Editing a nanobody against Psb28

A lone tryptophan sits on a helix of Psb28, the photosystem II reaction center protein from Synechococcus elongatus. It marked one side of the site for this nanobody, along with a neighboring strand and the C-terminal tail. All structures and binding effects here came from computational prediction, and none was measured in a lab.

Target sequence: MSAAIQFTRGIDEPVVPDVRLTRSRDGQNGTATFYFDEPQALVGEVRQDITGMYLLDDEGELATREVKAKFINGQPAGLEAVYLMRSPEEWDRFMRFMQRYAEANGLGFTEA

Starting nanobody: DVQLVESGGGLVQPGGSLRLSCAASGFTFSSYAMGWFRQAPGKEREFIGAISSRGRIIFYAISEKGRFTISRDNSKNTLYLQMNSLRPEDTAVYYCAKSKTNSFDTAEGFDYWGQGTLVTVSS

Folding the sequences together gives this model.
Amino acid sequence: MSAAIQFTRGIDEPVVPDVRLTRSRDGQNGTATFYFDEPQALVGEVRQDITGMYLLDDEGELATREVKAKFINGQPAGLEAVYLMRSPEEWDRFMRFMQRYAEANGLGFTEA
Amino acid sequence: DVQLVESGGGLVQPGGSLRLSCAASGFTFSSYAMGWFRQAPGKEREFIGAISSRGRIIFYAISEKGRFTISRDNSKNTLYLQMNSLRPEDTAVYYCAKSKTNSFDTAEGFDYWGQGTLVTVSS
């Protein structure tokens, strides 16, 4: 396994998110917003303590605590997570994770 | 013979909205990332953003406070650009483009281009 997303350390989230990426014109800032529809961490039968979002690959871990539950008709339905990047180096590191994750999950992102 | 045909351009007042479409043929649309570019008169071609082959990863090279949204419908072989809150500086010819692969990190990653559709924003 080359890349995974977790909401509780040690538990891979099998639901694949939609991701929106934005980068400032000078390249110094970027934002990745992840949208998970009915993720196992939220709607699965086993209760998970959601402590953040952890992006794991062979280079290590990237993390954010900006995770919010979304509700439909009073029921938890989704998770939205925001990962901020404050330098070109952070952007490049995140993009390497995204490429690895996309390859592992068939999302149609960059391949060499 | 890859073909990309943009449509939906026209004249619109500032603050208005337009939805551009790009009809694709001659390749397996669902296997490739797609992108939108624009070129205003006298300026270099500008990368707007791109969308992965399954539509789950969307990159926006221009941060316009969420005014533009890229989407695709693989069952219709069609790429879309929704433009809201249009301004005179959005006046340009808009092009769709096919990626060489499933990637979209530069303009050099695109190998086929449509002929463009003109968007004019003026009062």

Numbering is sequential along each chain, with no antibody scheme. At the start, binder R56, I58 and Y60, in and just after CDR2, paired backbone to backbone with target V19 and L21. Binder I57 and F59 covered hydrophobic surface, the latter reaching the tryptophan, W91, while CDR3 lay against the tail. Each mutant was compared with the parent sequence, meaning the best design up to that point.

R56->L/I58->L/F59->Y, in CDR2, had a strongly negative predicted effect. Binder R56 had formed a salt bridge with target D18, I58 had paired with the strand, and F59 had rested on target L21, R23 and W91. The mutant could not be placed reliably. Leucine cannot replace a salt bridge, though any of the edits could have been responsible.

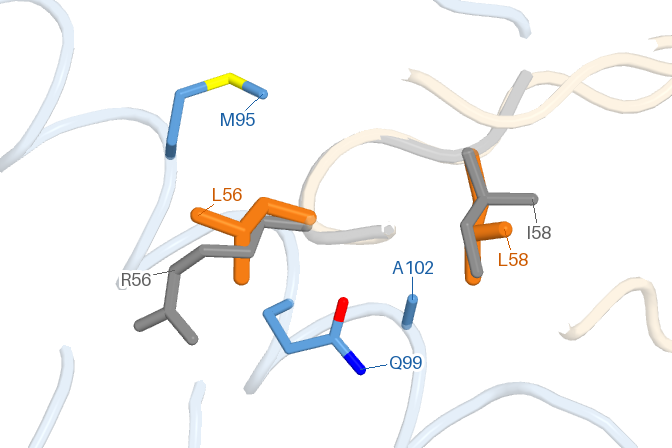
R56->L/I58->L overlaid near target M95, Q99 and A102, with old side chains gray, new ones orange and target residues blue. Throughout, dashed lines are the polar contacts of just the one model drawn; the text follows the consensus of the predictions, so the two can differ.

A33->I/S103->R was superior by the score and became the parent sequence. In CDR1, I33 reached target F109, where alanine had made no steady contact. In CDR3, position 103 traded packing on target T110 for a brush with Q99, and binder S53 gained hydrogen bonds to target G108. Extra hydrophobic contact may have helped, but neither edit was tested alone.

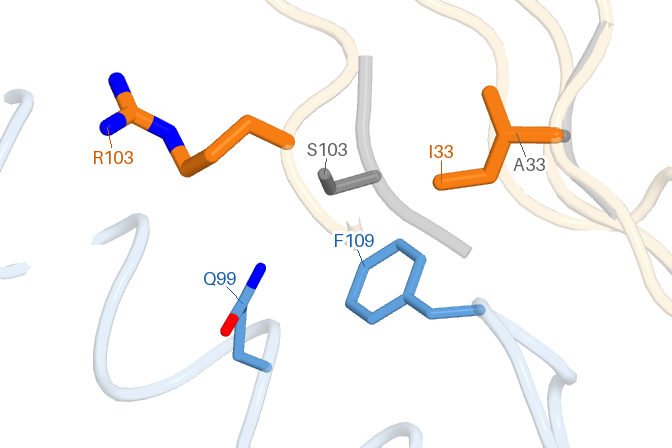
A33->I/S103->R overlaid near target Q99 and F109.

S31->V/S52->Y/N102->W, spanning all three CDRs, was far inferior by the score. Both serines had grazed the target's tail, while N102 had packed there and hydrogen-bonded to the backbone of target T110. No dependable pose emerged, perhaps because the larger side chains did not fit.

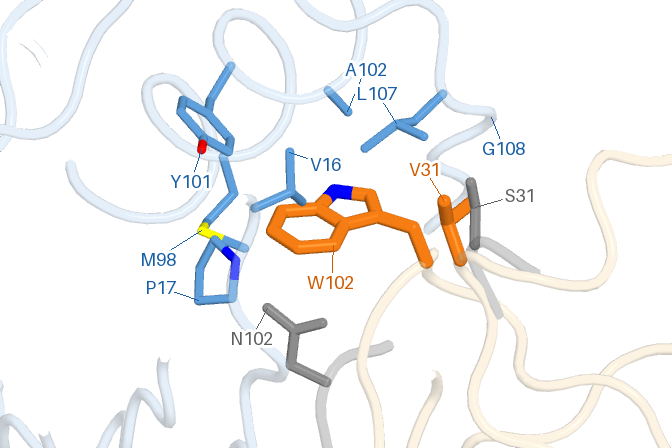
S31->V/N102->W overlaid near target V16, M98, Y101 and L107.

For S99->L/F104->L, in CDR3, the predicted effect was strongly negative. Binder F104 had lain against target L21 and F109, and S99 had just reached T110. The mutant's placement was too uncertain to distinguish loss of the ring from crowding at 99.

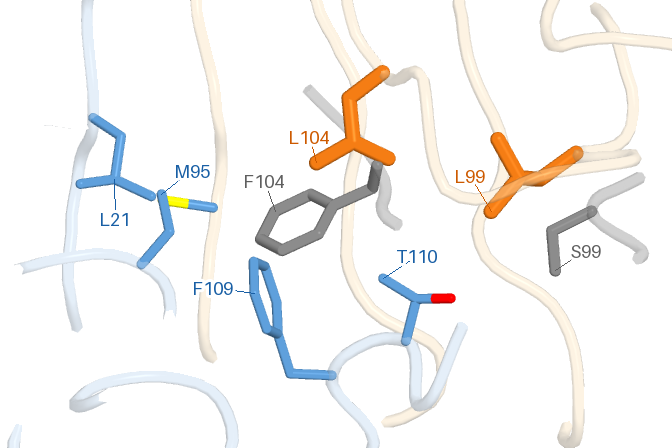
S99->L/F104->L with target L21, M95, F109 and T110.

D105->G, also in CDR3, came out far inferior by the score. The aspartate had packed against target W91 and hydrogen-bonded to it, and without it the binding mode was unresolved. A carboxylate suits the indole NH of tryptophan, so glycine probably removed an anchor and may also have loosened the loop.

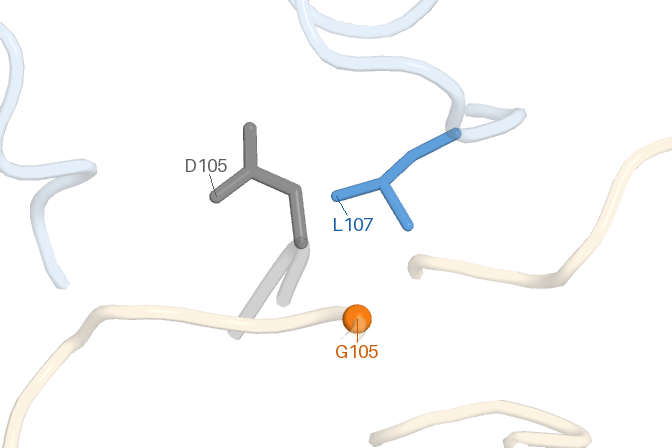
D105->G overlaid near target L107.

S53->G, in CDR2, had a positive predicted effect and was carried forward. Glycine kept the backbone pairing with target G108 but gave up serine's other hydrogen bonds to the tail. Binder N102 gained a hydrogen bond to target E103, while binder R54 and F104 lost some packing. These contacts did not clearly explain the gain.

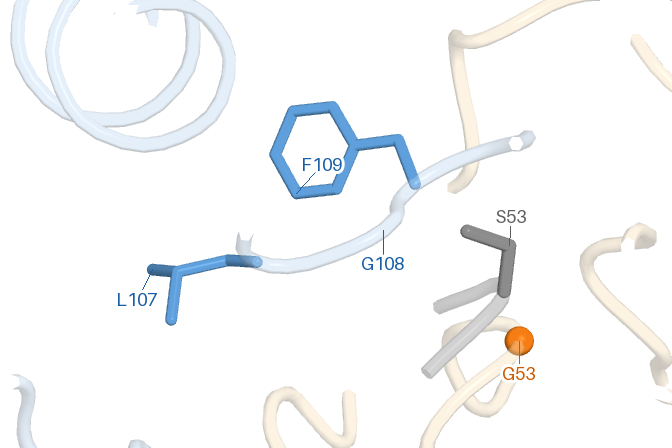
S53->G beside target L107, G108 and F109.

S31->N/F104->I/T106->D proved superior by the score, making it the new parent sequence. Binder N31 only skimmed the tail, as serine had, and position 106 still had no steady contact. Position 104 exchanged packing on target F109 for light contact with L21 and M95. Contacts were also lost elsewhere, so the improvement had no evident source.

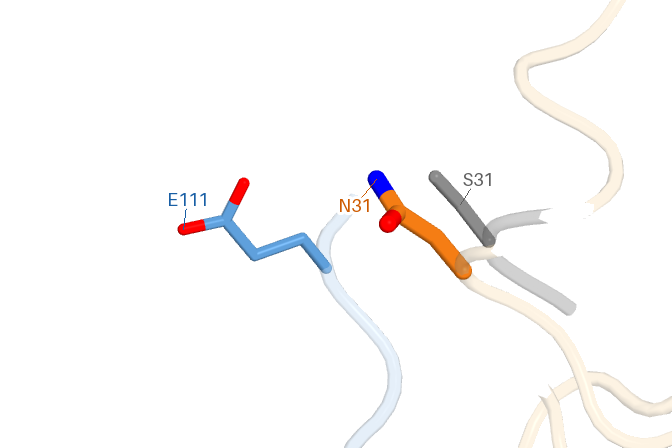
S31->N beside target E111.

G53->S/K100->D was about level by the score, and the parent sequence stayed. Serine restored hydrogen bonds to target G108, which glycine by now only grazed, but binder I57 lost contact with target M98. Neither charge at CDR3 position 100 engaged the target steadily.

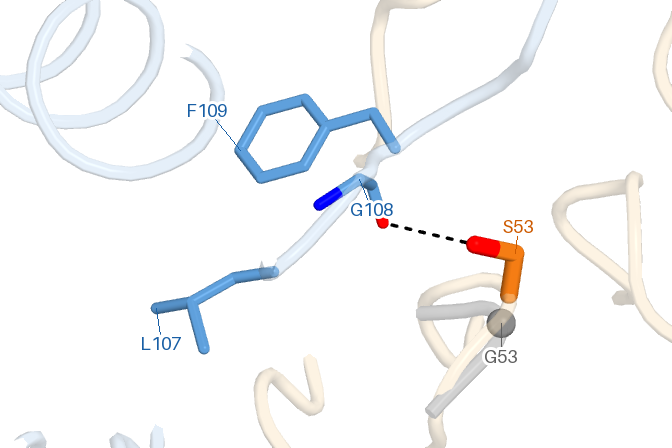
G53->S with target L107, G108 and F109.

G53->S alone had an essentially neutral predicted effect and was not kept. It paired with the backbone of target G108 and F109, while binder I57 lost target M98 and binder F59 lost target R23. Gains at the tail may have offset those losses, and glycine's earlier advantage apparently depended on the surrounding sequence.

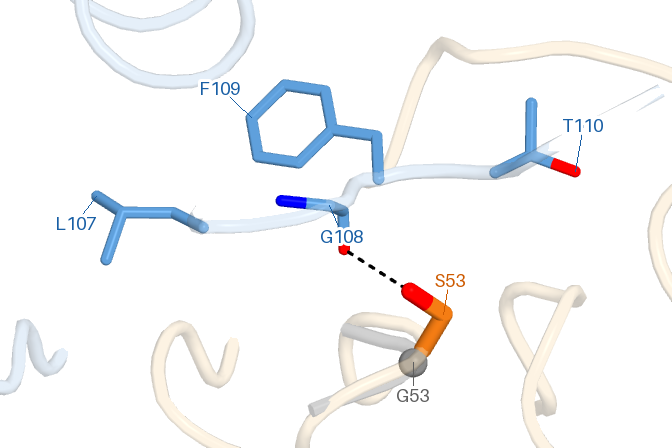
G53->S with target L107 through T110.

The predicted effect of T101->G, in CDR3, was strongly negative. Neither residue contacted the target steadily, yet the hydrogen bond from binder D105 to target W91 vanished, and new CDR1 contacts with the tail did not compensate. Threonine plausibly supported the loop shape that positioned D105.

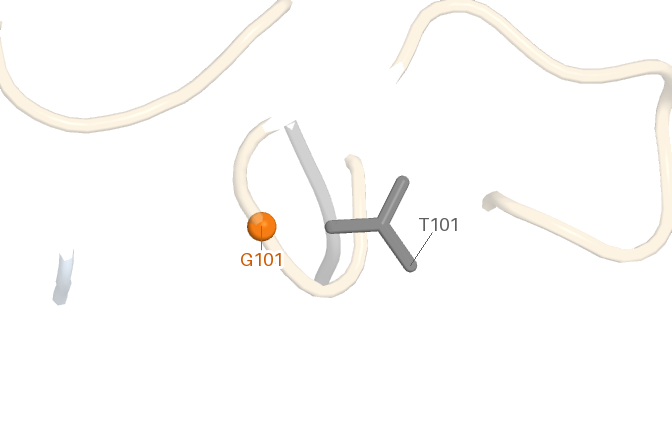
T101->G, with no target residue near enough to draw.

R103->Y/D105->I was far inferior by the score. Binder R103 had only brushed target Q99, whereas D105 had bonded to W91, which an isoleucine side chain cannot do. No trustworthy complex resulted. This fitted the result for D105->G, although tyrosine may have contributed.

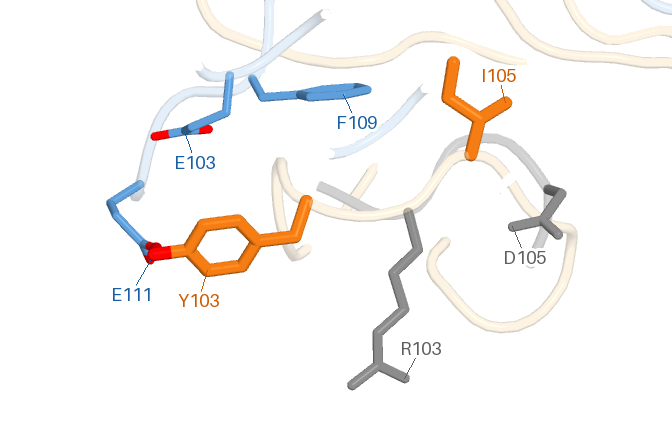
R103->Y/D105->I overlaid near target E103, F109 and E111.

With F59->Y/T101->H, the predicted effect was negative. Binder Y59 retained target L21 and W91 but lost R23, and H101 made faint new contact with target T110. The hydroxyl may have suited that largely nonpolar spot poorly, or histidine may have disturbed CDR3.

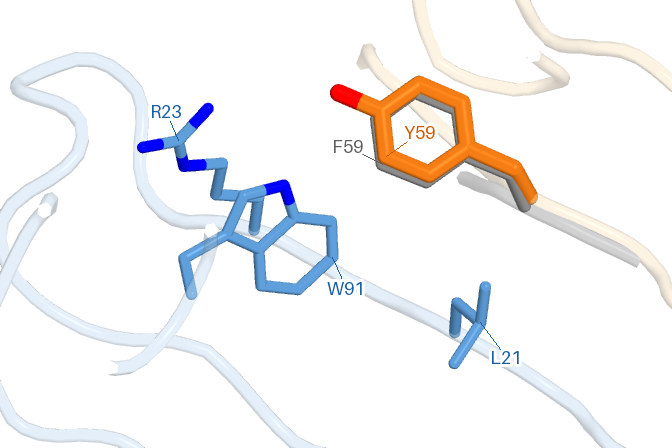
F59->Y against target L21, R23 and W91.

N31->S/R56->G/D105->G had a strongly negative predicted effect. Binder N31 had made only glancing contacts, but the glycines removed the side chains that engaged target D18 and W91, and the nanobody found no convincing position. Since D105->G had been damaging alone, this did not establish the worth of R56.

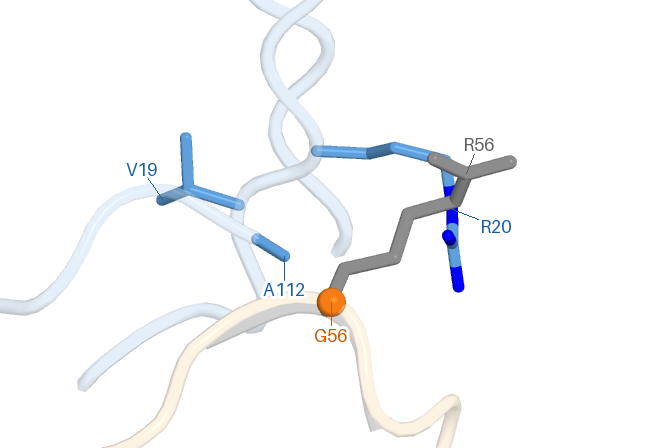
R56->G overlaid near target V19, R20 and A112.

By the score, G53->T/N102->T/D105->M was far inferior. Both threonines packed on the tail, where contact had been light. Methionine settled on target L21 and M95 instead of W91, and binder framework residue E46 lost its salt bridge to target R25. Added packing seemingly could not replace those polar interactions.

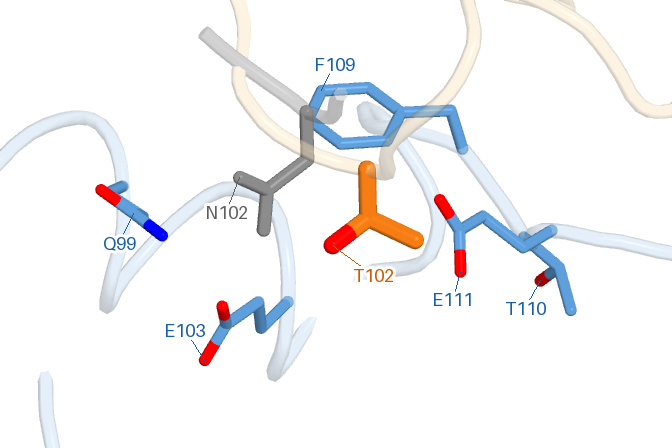
N102->T among target Q99, E103, F109, T110 and E111.

I57->L, in CDR2, had a negative predicted effect. The side chain kept target V19 but shifted from M98 and L107 to L21 and F109. With size and hydrophobicity nearly unchanged, isoleucine's branching probably fitted this patch better.

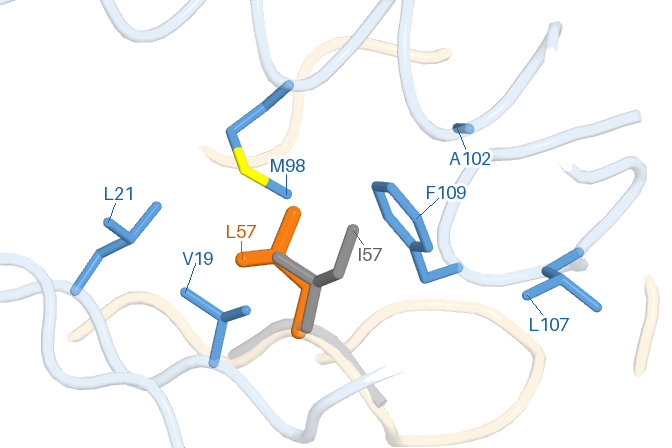
I57->L among target V19, L21, M98, L107 and F109.

I58->L, one position along, was far inferior by the score. Isoleucine had paired with target V19 and L21 and leaned on R20, while the leucine mutant had no reliable pose. Beta-branched residues favor extended strands, which may explain why a side chain mattered to backbone pairing. This edit might also have sufficed to sink the first mutant.

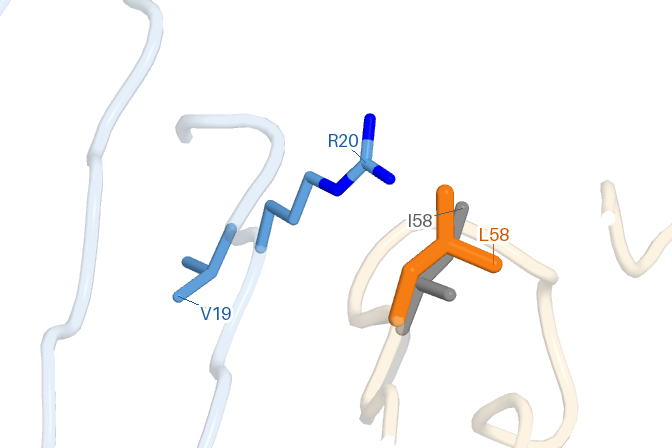
I58->L beside target V19 and R20.

For Y32->H, in CDR1, the predicted effect was roughly neutral, leaving the parent sequence in place. Tyrosine had skimmed target E111 and A112, whereas histidine packed on E111 and bonded to its backbone. Binder F59 lost target R23, so once more a gain at the tail accompanied a loss at the strand.

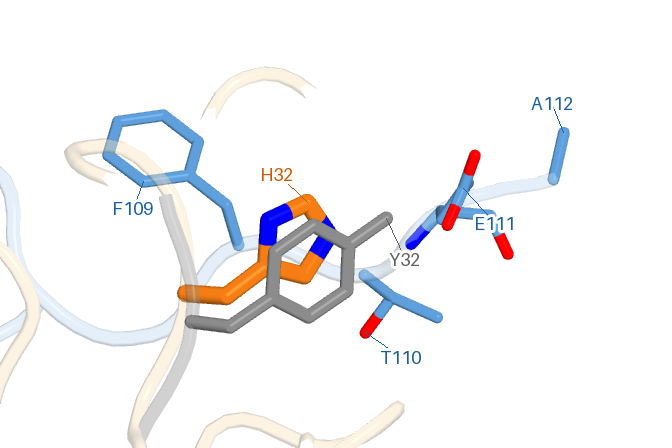
Y32->H beside target F109 through A112.

R54->F, in CDR2, was inferior by the score. Arginine had hovered by target G106, L107 and G108, and phenylalanine packed on G108. Other contacts were gained too, leaving the decline unexplained, though a glycine-rich loop may offer an aromatic ring little burial.

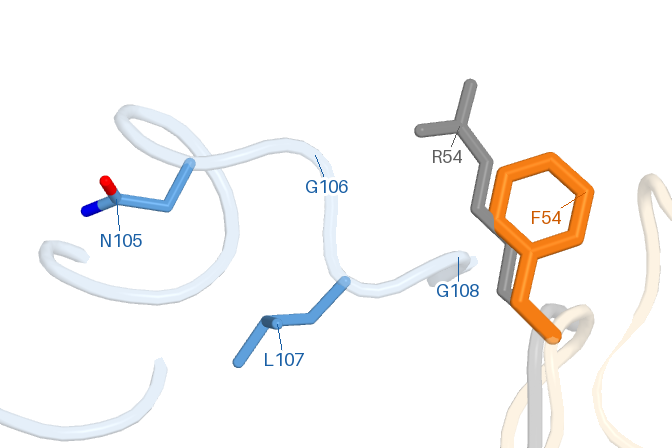
R54->F beside target N105 through G108.

The best design overall carried S31->N/A33->I/S53->G/S103->R/F104->I/T106->D. It was far superior to the start by the score, and its interface was predicted with moderate confidence.

Final nanobody: DVQLVESGGGLVQPGGSLRLSCAASGFTFSNYIMGWFRQAPGKEREFIGAISGRGRIIFYAISEKGRFTISRDNSKNTLYLQMNSLRPEDTAVYYCAKSKTNRIDDAEGFDYWGQGTLVTVSS

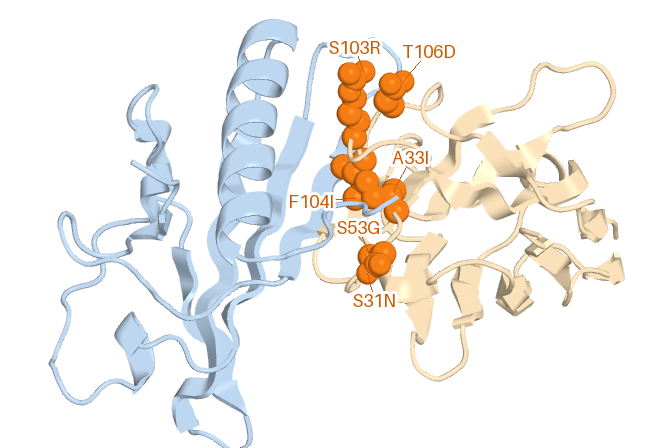
The final complex, with the target pale blue, the binder pale orange and side chains that differ from the start as orange spheres.

For this target, the predictions favored a binder that paired its backbone at 56, 58 and 60 with target V19, L21 and R23. They preferred isoleucine to leucine both at binder 58, over target R20, and at 57, against target V19, M98 and L107. The best design also retained R56 opposite target D18, F59 on target L21, R23 and W91, and E46 opposite target R25, although none of these was tested alone.

In CDR3, the predictions favored aspartate at 105 as a hydrogen-bond partner for target W91, and threonine at 101, probably as loop support. Glycine at either position was costly, whereas binder 53 accepted glycine or serine, and 54 did better as arginine than as phenylalanine. Extra contact with the target's tail was not a dependable route to better predicted binding, especially when it came at the expense of the strand or W91.